Scientist: The surface this nanobody covers is mainly a helix and short tail at the end of its target, an EexN family lipoprotein from Sphingomonadaceae.

The target is: MRACLPLTAVALALATGACTSEPRGKDHFERHPDELAAVLKACADGTHNVPQECANAADVDILRKARGSLGQ

The starting nanobody is: ELQLVESGGGLVQAGGSLTVSCAASGSTFGILLMGWSRQAPGKERELVAEIKSDGSTNYADTVKGRFTISRDNAKNTLYLQMNSLKPEDTAMYYCAAVTRGPSGRYAIIYWGQGTQVTVSG

Structure prediction before any mutation:
């Protein structure tokens, strides 16, 4: 038990740490409208410290609104 | 200013195939999405296929598996390959481009004049 914790913990931390640092993409915001709304609000308030997420969320918001004009 | 010109429409028999093209000219900066919409007489406009700037695509259920959207960025040309055509696919087909407006808070949508696709049988 004790001999396994340092190795497995380090491996999990490195893997999860590397993966979780990436900004959420446009596909993610399209699939999660609640997260989209939260990020849009935080970006408008100036409290979202991930500029790439603000750009991605803005593009998704524009596209969602535009699709109604393109058709059903 | 962005201009879209469709071509390739025509008369085709049911079960046949046809490719329509859309040439984009002018300022192509800021295009978020390009797509194909269609409108038959007496019906509402339907968005049948779209391709986003990252290359991802989406299709209406009515055409999924039969139509393929693609884009040639070097030629600034959008394509719609239509296979297994049905009389119900008869419509005016319009190319559209969704661009980011000056403030970045709204879209400007550019439309072509349309190309007629008629499926007999």
């Amino acid at each position: 038990m004790r001999a396994c914790l340092p190795l497995t913990a380090v491996a999990l931390a490195l893997a999860t740490g590397a993966c979780t640092s990436e900004p959420r993409g446009k596909d993610h915001f399209e699939r999660h409208p609640d997260e989209l709304a939260a990020v849009l609000k935080a970006c408008a308030d100036g409290t979202h410290n991930v500029p790439q997420e603000c750009a991605n969320a803005a593009d998704v918001d524009i596209l969602r609104k535009a699709r109604g004009s393109l058709g059903q | 200013e962005l201009q879209l010109v469709e071509s390739g429409g025509g008369l085709v028999q049911a079960g046949g195939s046809l490719t329509v093209s859309c040439a984009a000219s002018g300022s192509t900066f800021g295009i978020l999405l390009m797509g194909w919409s269609r409108q038959a007489p007496g019906k509402e406009r339907e968005l049948v296929a779209e391709i986003k700037s990252d290359g991802s695509t989406n299709y209406a259920d009515t055409v999924k598996g039969r139509f393929t959207i693609s884009r040639d960025n070097a030629k600034n040309t959008l394509y719609l390959q239509m296979n297994s055509l049905k009389p119900e696919d008869t419509a005016m087909y319009y190319c559209a481009a969704v661009t980011r407006g000056p403030s970045g808070r709204y879209a400007i949508i550019y439309w072509g004049q349309g190309t007629q696709v008629t499926v007999s049988g």

How do they meet?

Colleague: Every structure and binding outcome here comes from prediction, not measurement. Numbering is sequential along each chain, without an antibody scheme. The target presents a nonpolar strip of Ile62, Leu63, Ala66 and Leu70, covered by the binder's Leu32, Leu33, Leu47, Val98, Ile109 and Trp111. Binder Glu50, Lys52 and Arg100 form salt bridges with target Arg67, Glu30 and Asp59, respectively.

Scientist: Each trial edits the baseline, the best design so far. What happens with M34L, at a CDR1 methionine with no steady target contact?

Colleague: The predicted effect is positive, and it enters the baseline. Leu34 has no steady contact either, though binder Leu32 now reaches target Asp59. The edit may help indirectly, by adjusting how the loop sits.

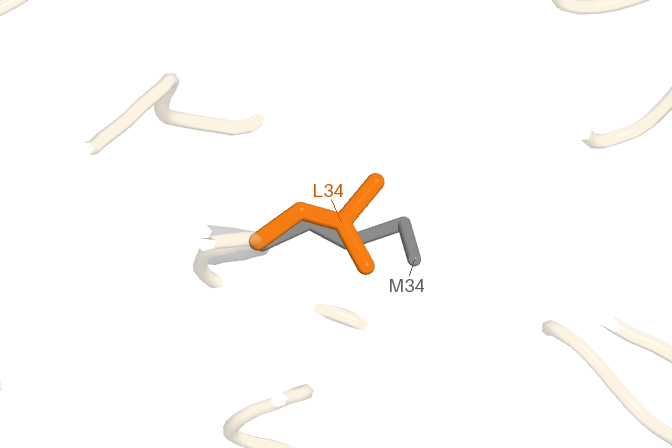
M34L is shown with the old side chain gray and the new one orange; target residues, blue in close-ups, are too distant to appear. In every panel, a dashed line is a polar contact in that particular model; only those that persist from model to model count as bonds in the text.

Scientist: What about L32Y+A96S? Leu32 in CDR1 lies against target Asp59, Ile62 and Leu63, while Ala96 in CDR3 grazes target Leu70.

Colleague: The pair scores far below the baseline, and no reliable arrangement of the complex emerges. Tyrosine may be too bulky, or serine too polar, but their effects can't be separated.

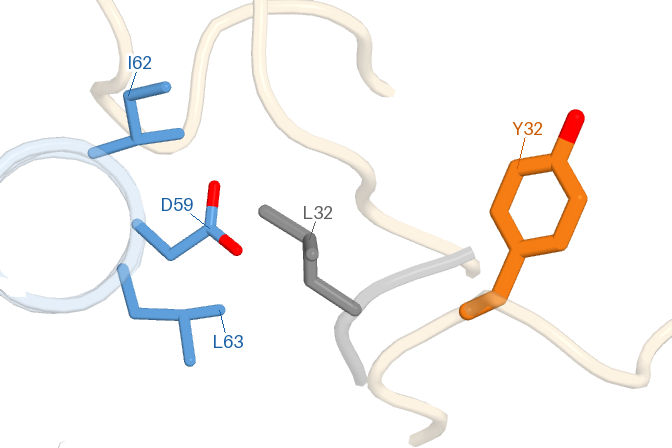
L32Y is shown with target Asp59, Ile62 and Leu63.

Scientist: And K52L+T99Q? Lys52 in CDR2 pairs with target Glu30 and sits near target Arg67. Thr99 in CDR3 has no lasting contact.

Colleague: The modelled interaction gets stronger, so both edits carry forward. Leu52 brushes target Leu63 and Arg67, and Gln99 has no steady partner. Binder Leu33 gains contact with Arg67, and binder Leu47 forms backbone hydrogen bonds with target Leu70 and Gly71. Relieving repulsion from Arg67 may outweigh the lost salt bridge, although Gln99 could contribute.

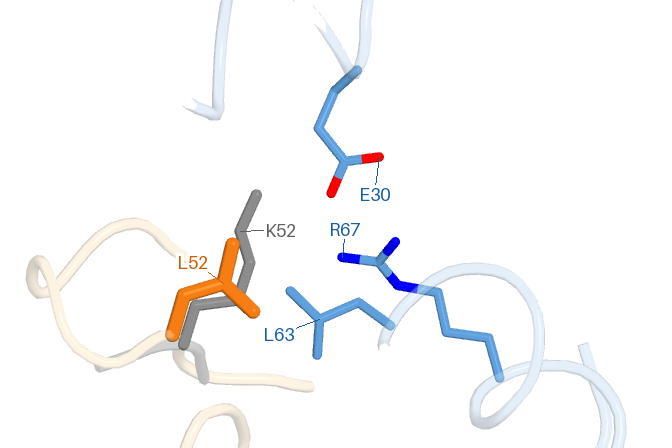
K52L is shown with target Glu30, Leu63 and Arg67.

Scientist: How does L32V+A107L fare? Leu32 still covers target Asp59, Ile62 and Leu63, and Ala107 in CDR3 just reaches target Ile62 and Ala66.

Colleague: It is heavily disfavored by the calculation. Val32 keeps only a faint touch on Leu63, while Leu107 presses against target Ile62, Lys65 and Ala66. Binder Leu47 loses its backbone hydrogen bonds. Lost reach at 32, added bulk at 107, or both could be responsible.

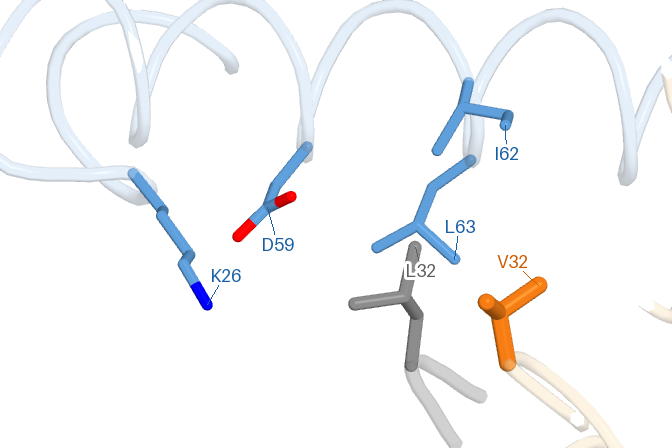
L32V is shown with target Lys26, Asp59, Ile62 and Leu63.

Scientist: Leu33 in CDR1 rests on target Leu63 and Arg67. What does L33Y do?

Colleague: The modelled interaction gets much weaker. Tyr33 contacts target Leu63 and Leu70 and hydrogen-bonds to Gln72, but the binder's framework residues Ser37 and Arg45 lose their hydrogen bonds to the target backbone at Leu70 and Ser69. The larger ring probably shifts the end of the helix.

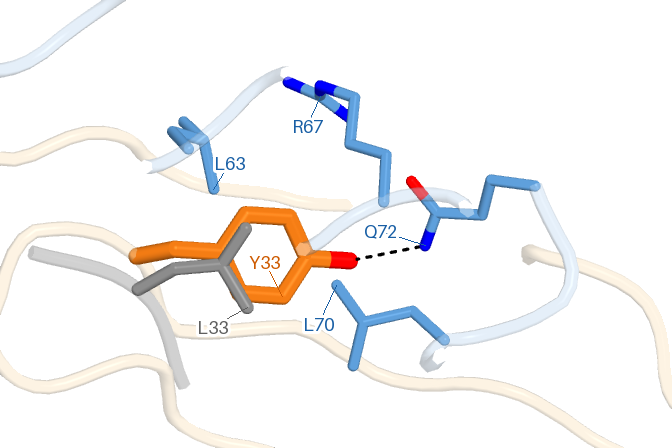
L33Y is shown with target Leu63, Arg67, Leu70 and Gln72.

Scientist: Arg100 in CDR3 bridges to target Asp59 and lies near the target's positive Lys26. What about R100Y?

Colleague: The predicted effect is strongly negative. Tyr100 touches Asp59 and hydrogen-bonds to it, but the charge pair is gone, and binder Leu32 loses target Asp59 and Ile62. The salt bridge seems to anchor this end of the interface.

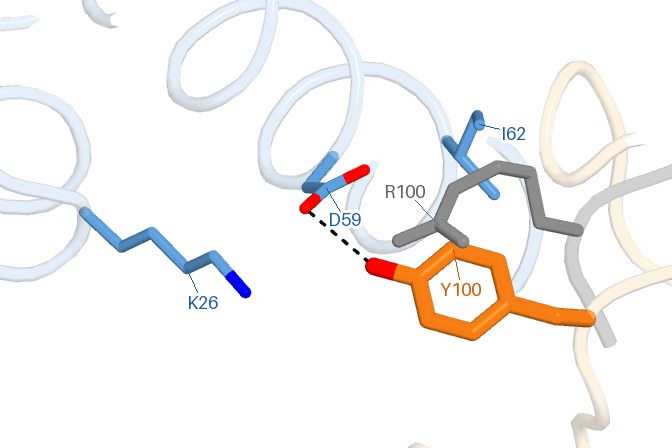
R100Y is shown with target Lys26, Asp59 and Ile62.

Scientist: And L33A, at the leucine lying on target Leu63 and Arg67?

Colleague: It is predicted to be very damaging. Ala33 keeps Leu63 but not Arg67, and binder Leu47 loses its backbone hydrogen bonds. A methyl group is probably too short to fill the space.

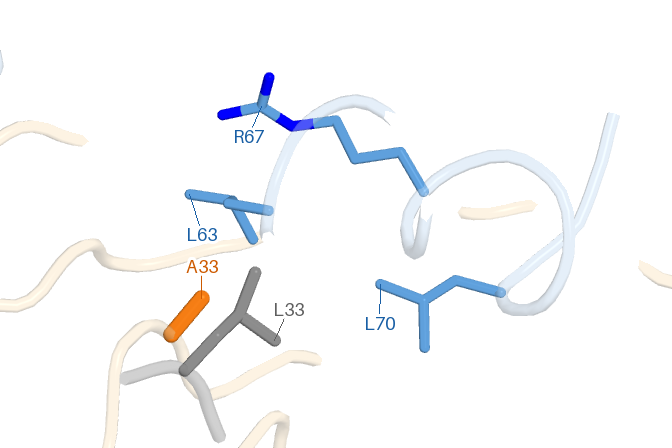
L33A is shown with target Leu63, Arg67 and Leu70.

Scientist: L33D puts a negative charge at that same spot, beside target Arg67. What follows?

Colleague: It scores far below the baseline, with no dependable placement of the binder. Burying a carboxylate against target Leu63 likely costs more than any attraction to Arg67 returns.

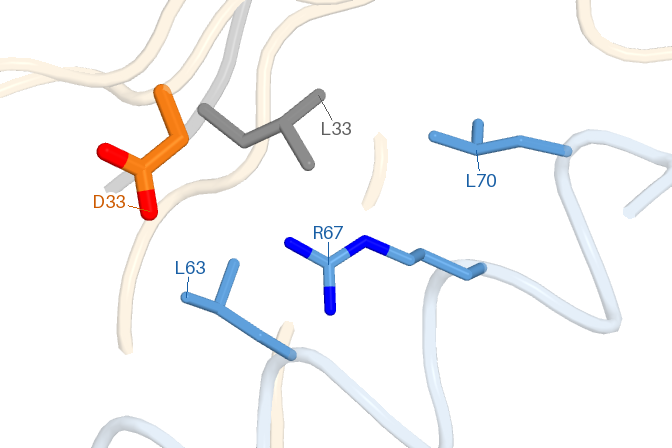
L33D is shown with target Leu63, Arg67 and Leu70.

Scientist: What of L33I+L52I? Both leucines meet target Leu63 and Arg67, Leu52 only lightly.

Colleague: The calculation strongly disfavors it, and the binding geometry is uncertain. Isoleucine is similarly nonpolar but branches nearer the backbone, so shape may matter at one or both positions.

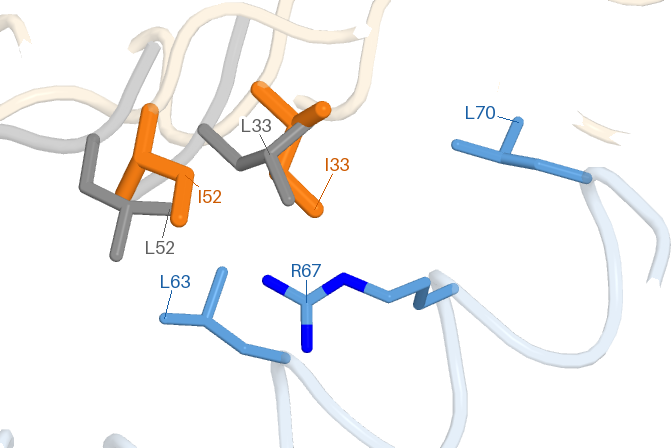
L33I+L52I is shown with target Leu63, Arg67 and Leu70.

Scientist: Val98 in CDR3 sits against target Ala66. How does V98F do?

Colleague: Its predicted effect is large and negative. There is no trustworthy model of the contacts, but a phenyl ring plausibly lacks room where the helix comes so close.

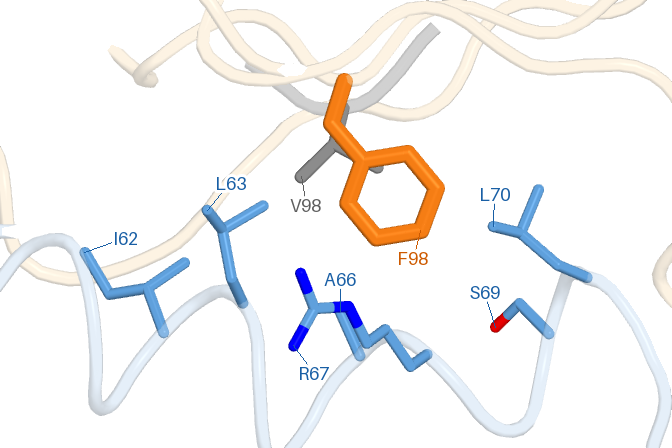
V98F is shown with target Ile62, Leu63, Ala66, Arg67, Ser69 and Leu70.

Scientist: And L52Q, where leucine skims target Leu63 and Arg67?

Colleague: The modelled interaction gets weaker. Gln52 lightly touches those two and target Glu30, while binder Leu33 loses Arg67. This suggests that leucine offers useful nonpolar character as well as a lack of charge.

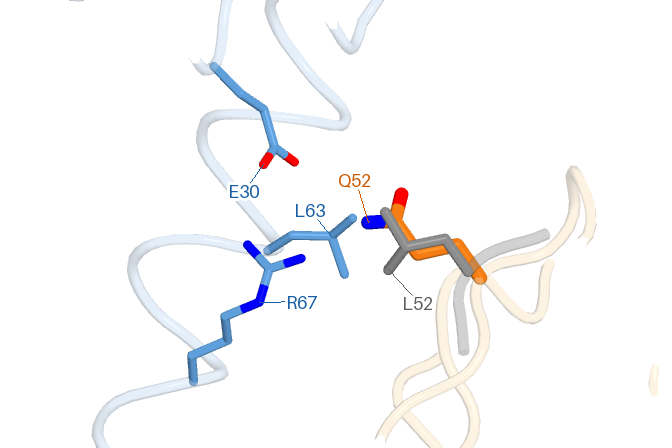
L52Q is shown with target Glu30, Leu63 and Arg67.

Scientist: L33D+N58W changes the leucine on target Leu63 and Arg67, plus a CDR2 asparagine that grazes Arg67. What happens?

Colleague: It is predicted to be highly damaging, and the complex can't be placed with confidence. L33D does that alone, so little can be learned about the tryptophan.

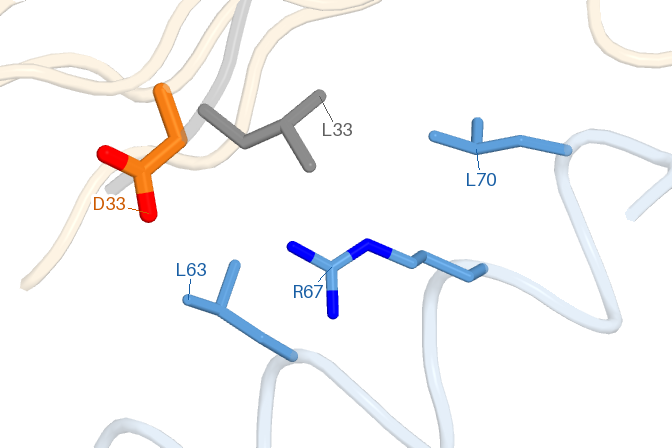
L33D is shown with target Leu63, Arg67 and Leu70.

Scientist: Ile109 in CDR3 leans on target Ala66. What about I109V?

Colleague: It scores below the baseline. Val109 makes only glancing contact with target Ala66 and Leu70, and binder Leu47 loses target Arg67. The shorter side chain probably loosens the fit.

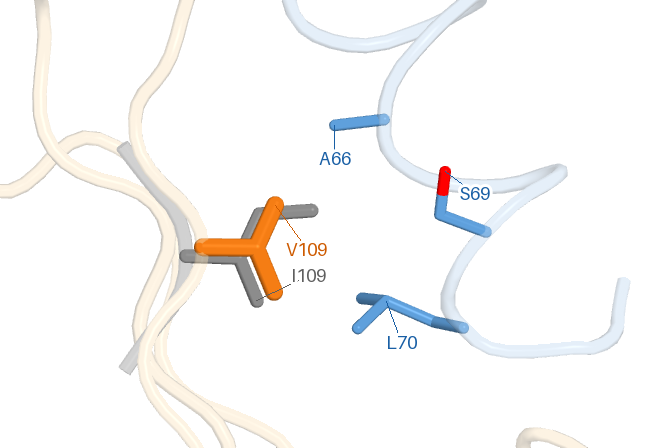
I109V is shown with target Ala66, Ser69 and Leu70.

Scientist: And A107G, at the alanine just reaching target Ile62 and Ala66?

Colleague: It is favored by the calculation and joins the baseline. Gly107 only brushes Ile62, while binder Leu33 gains target Leu70. Less bulk or a more flexible backbone may let the helix settle better.

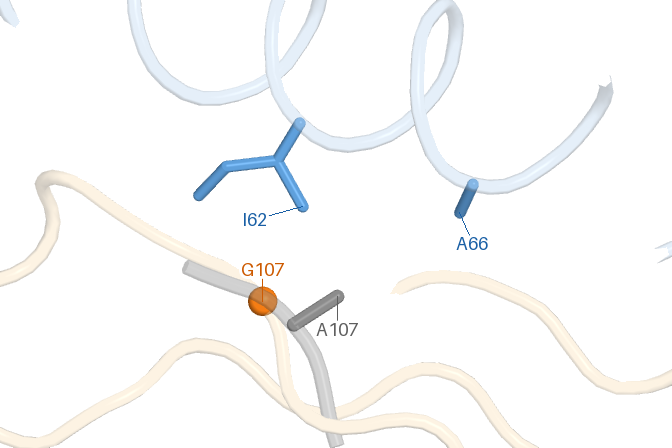
A107G is shown with target Ile62 and Ala66.

Scientist: How about A96Y+V98E? Ala96 lightly touches target Leu70, and Val98 rests on target Ala66.

Colleague: The predicted effect is sharply negative, leaving no convincing bound arrangement. Crowding from tyrosine or a charge against the nonpolar strip could each explain it.

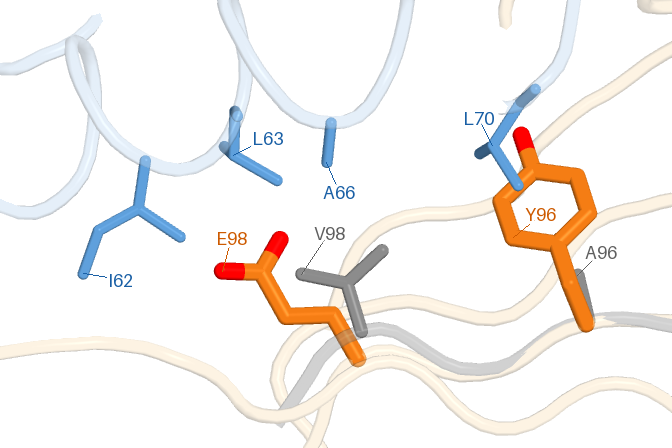
A96Y+V98E is shown with target Ile62, Leu63, Ala66 and Leu70.

Scientist: And L34M+G107V? Leu34 has no steady contact, and Gly107 grazes target Ile62.

Colleague: The modelled interaction gets far weaker. Met34 stays without a steady partner. Val107 sits against Ile62, but binder Leu32 loses target Asp59 and Ile62, and binder Leu33 loses target Leu70. Bulk at 107 may push the helix off CDR1, though this trial also undoes the favorable M34L.

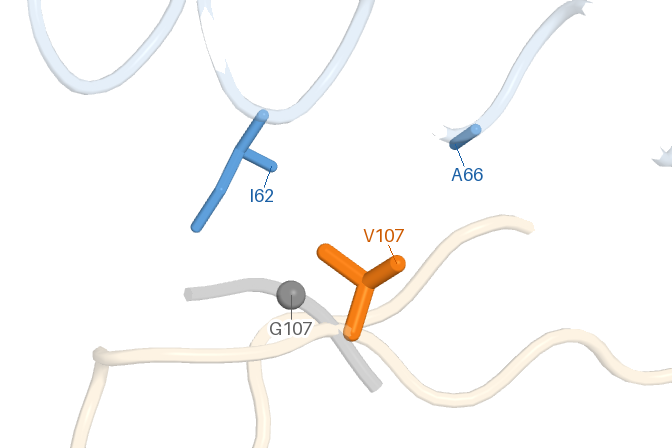
G107V is shown with target Ile62 and Ala66.

Scientist: Which design is best overall?

Colleague: The one carrying M34L+K52L+T99Q+A107G, which scores far above the start and has a confidently predicted interface.

Its sequence is: ELQLVESGGGLVQAGGSLTVSCAASGSTFGILLLGWSRQAPGKERELVAEILSDGSTNYADTVKGRFTISRDNAKNTLYLQMNSLKPEDTAMYYCAAVQRGPSGRYGIIYWGQGTQVTVSG

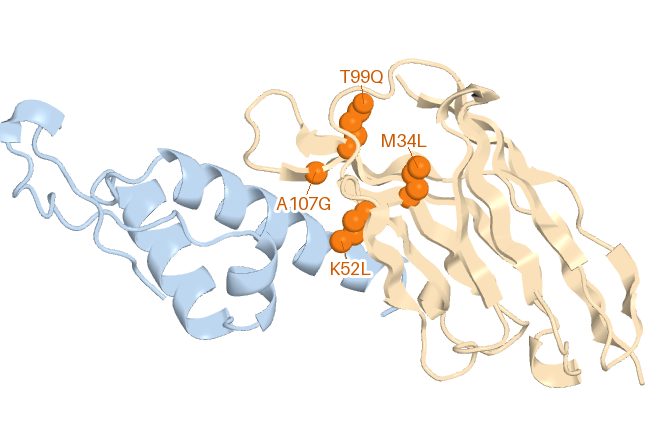
The final complex is shown with the target pale blue, the binder pale orange and the side chains that differ from the start as orange spheres.

Scientist: So what does this target want from a binder?

Colleague: The predictions favor closely fitted aliphatic side chains along its nonpolar strip: binder Leu33, Val98, Ile109 and probably Leu32. Around them, binder Arg100 pairs with target Asp59, and binder Glu50 with target Arg67. Framework Ser37, Arg45 and Leu47 hydrogen-bond to the backbone where the helix ends, and Trp111 covers target Leu70, though Glu50 and these framework positions go untested.

Elsewhere on the binder, the predictions favor leucine at 34 and 52, and glycine at 107. They disfavor larger, smaller or acidic replacements at 33, a ring at 98, a shorter side chain at 109, trading the charge at 100 for tyrosine, and probably bulk at 107. A new contact seems worth little if it unseats the existing ones.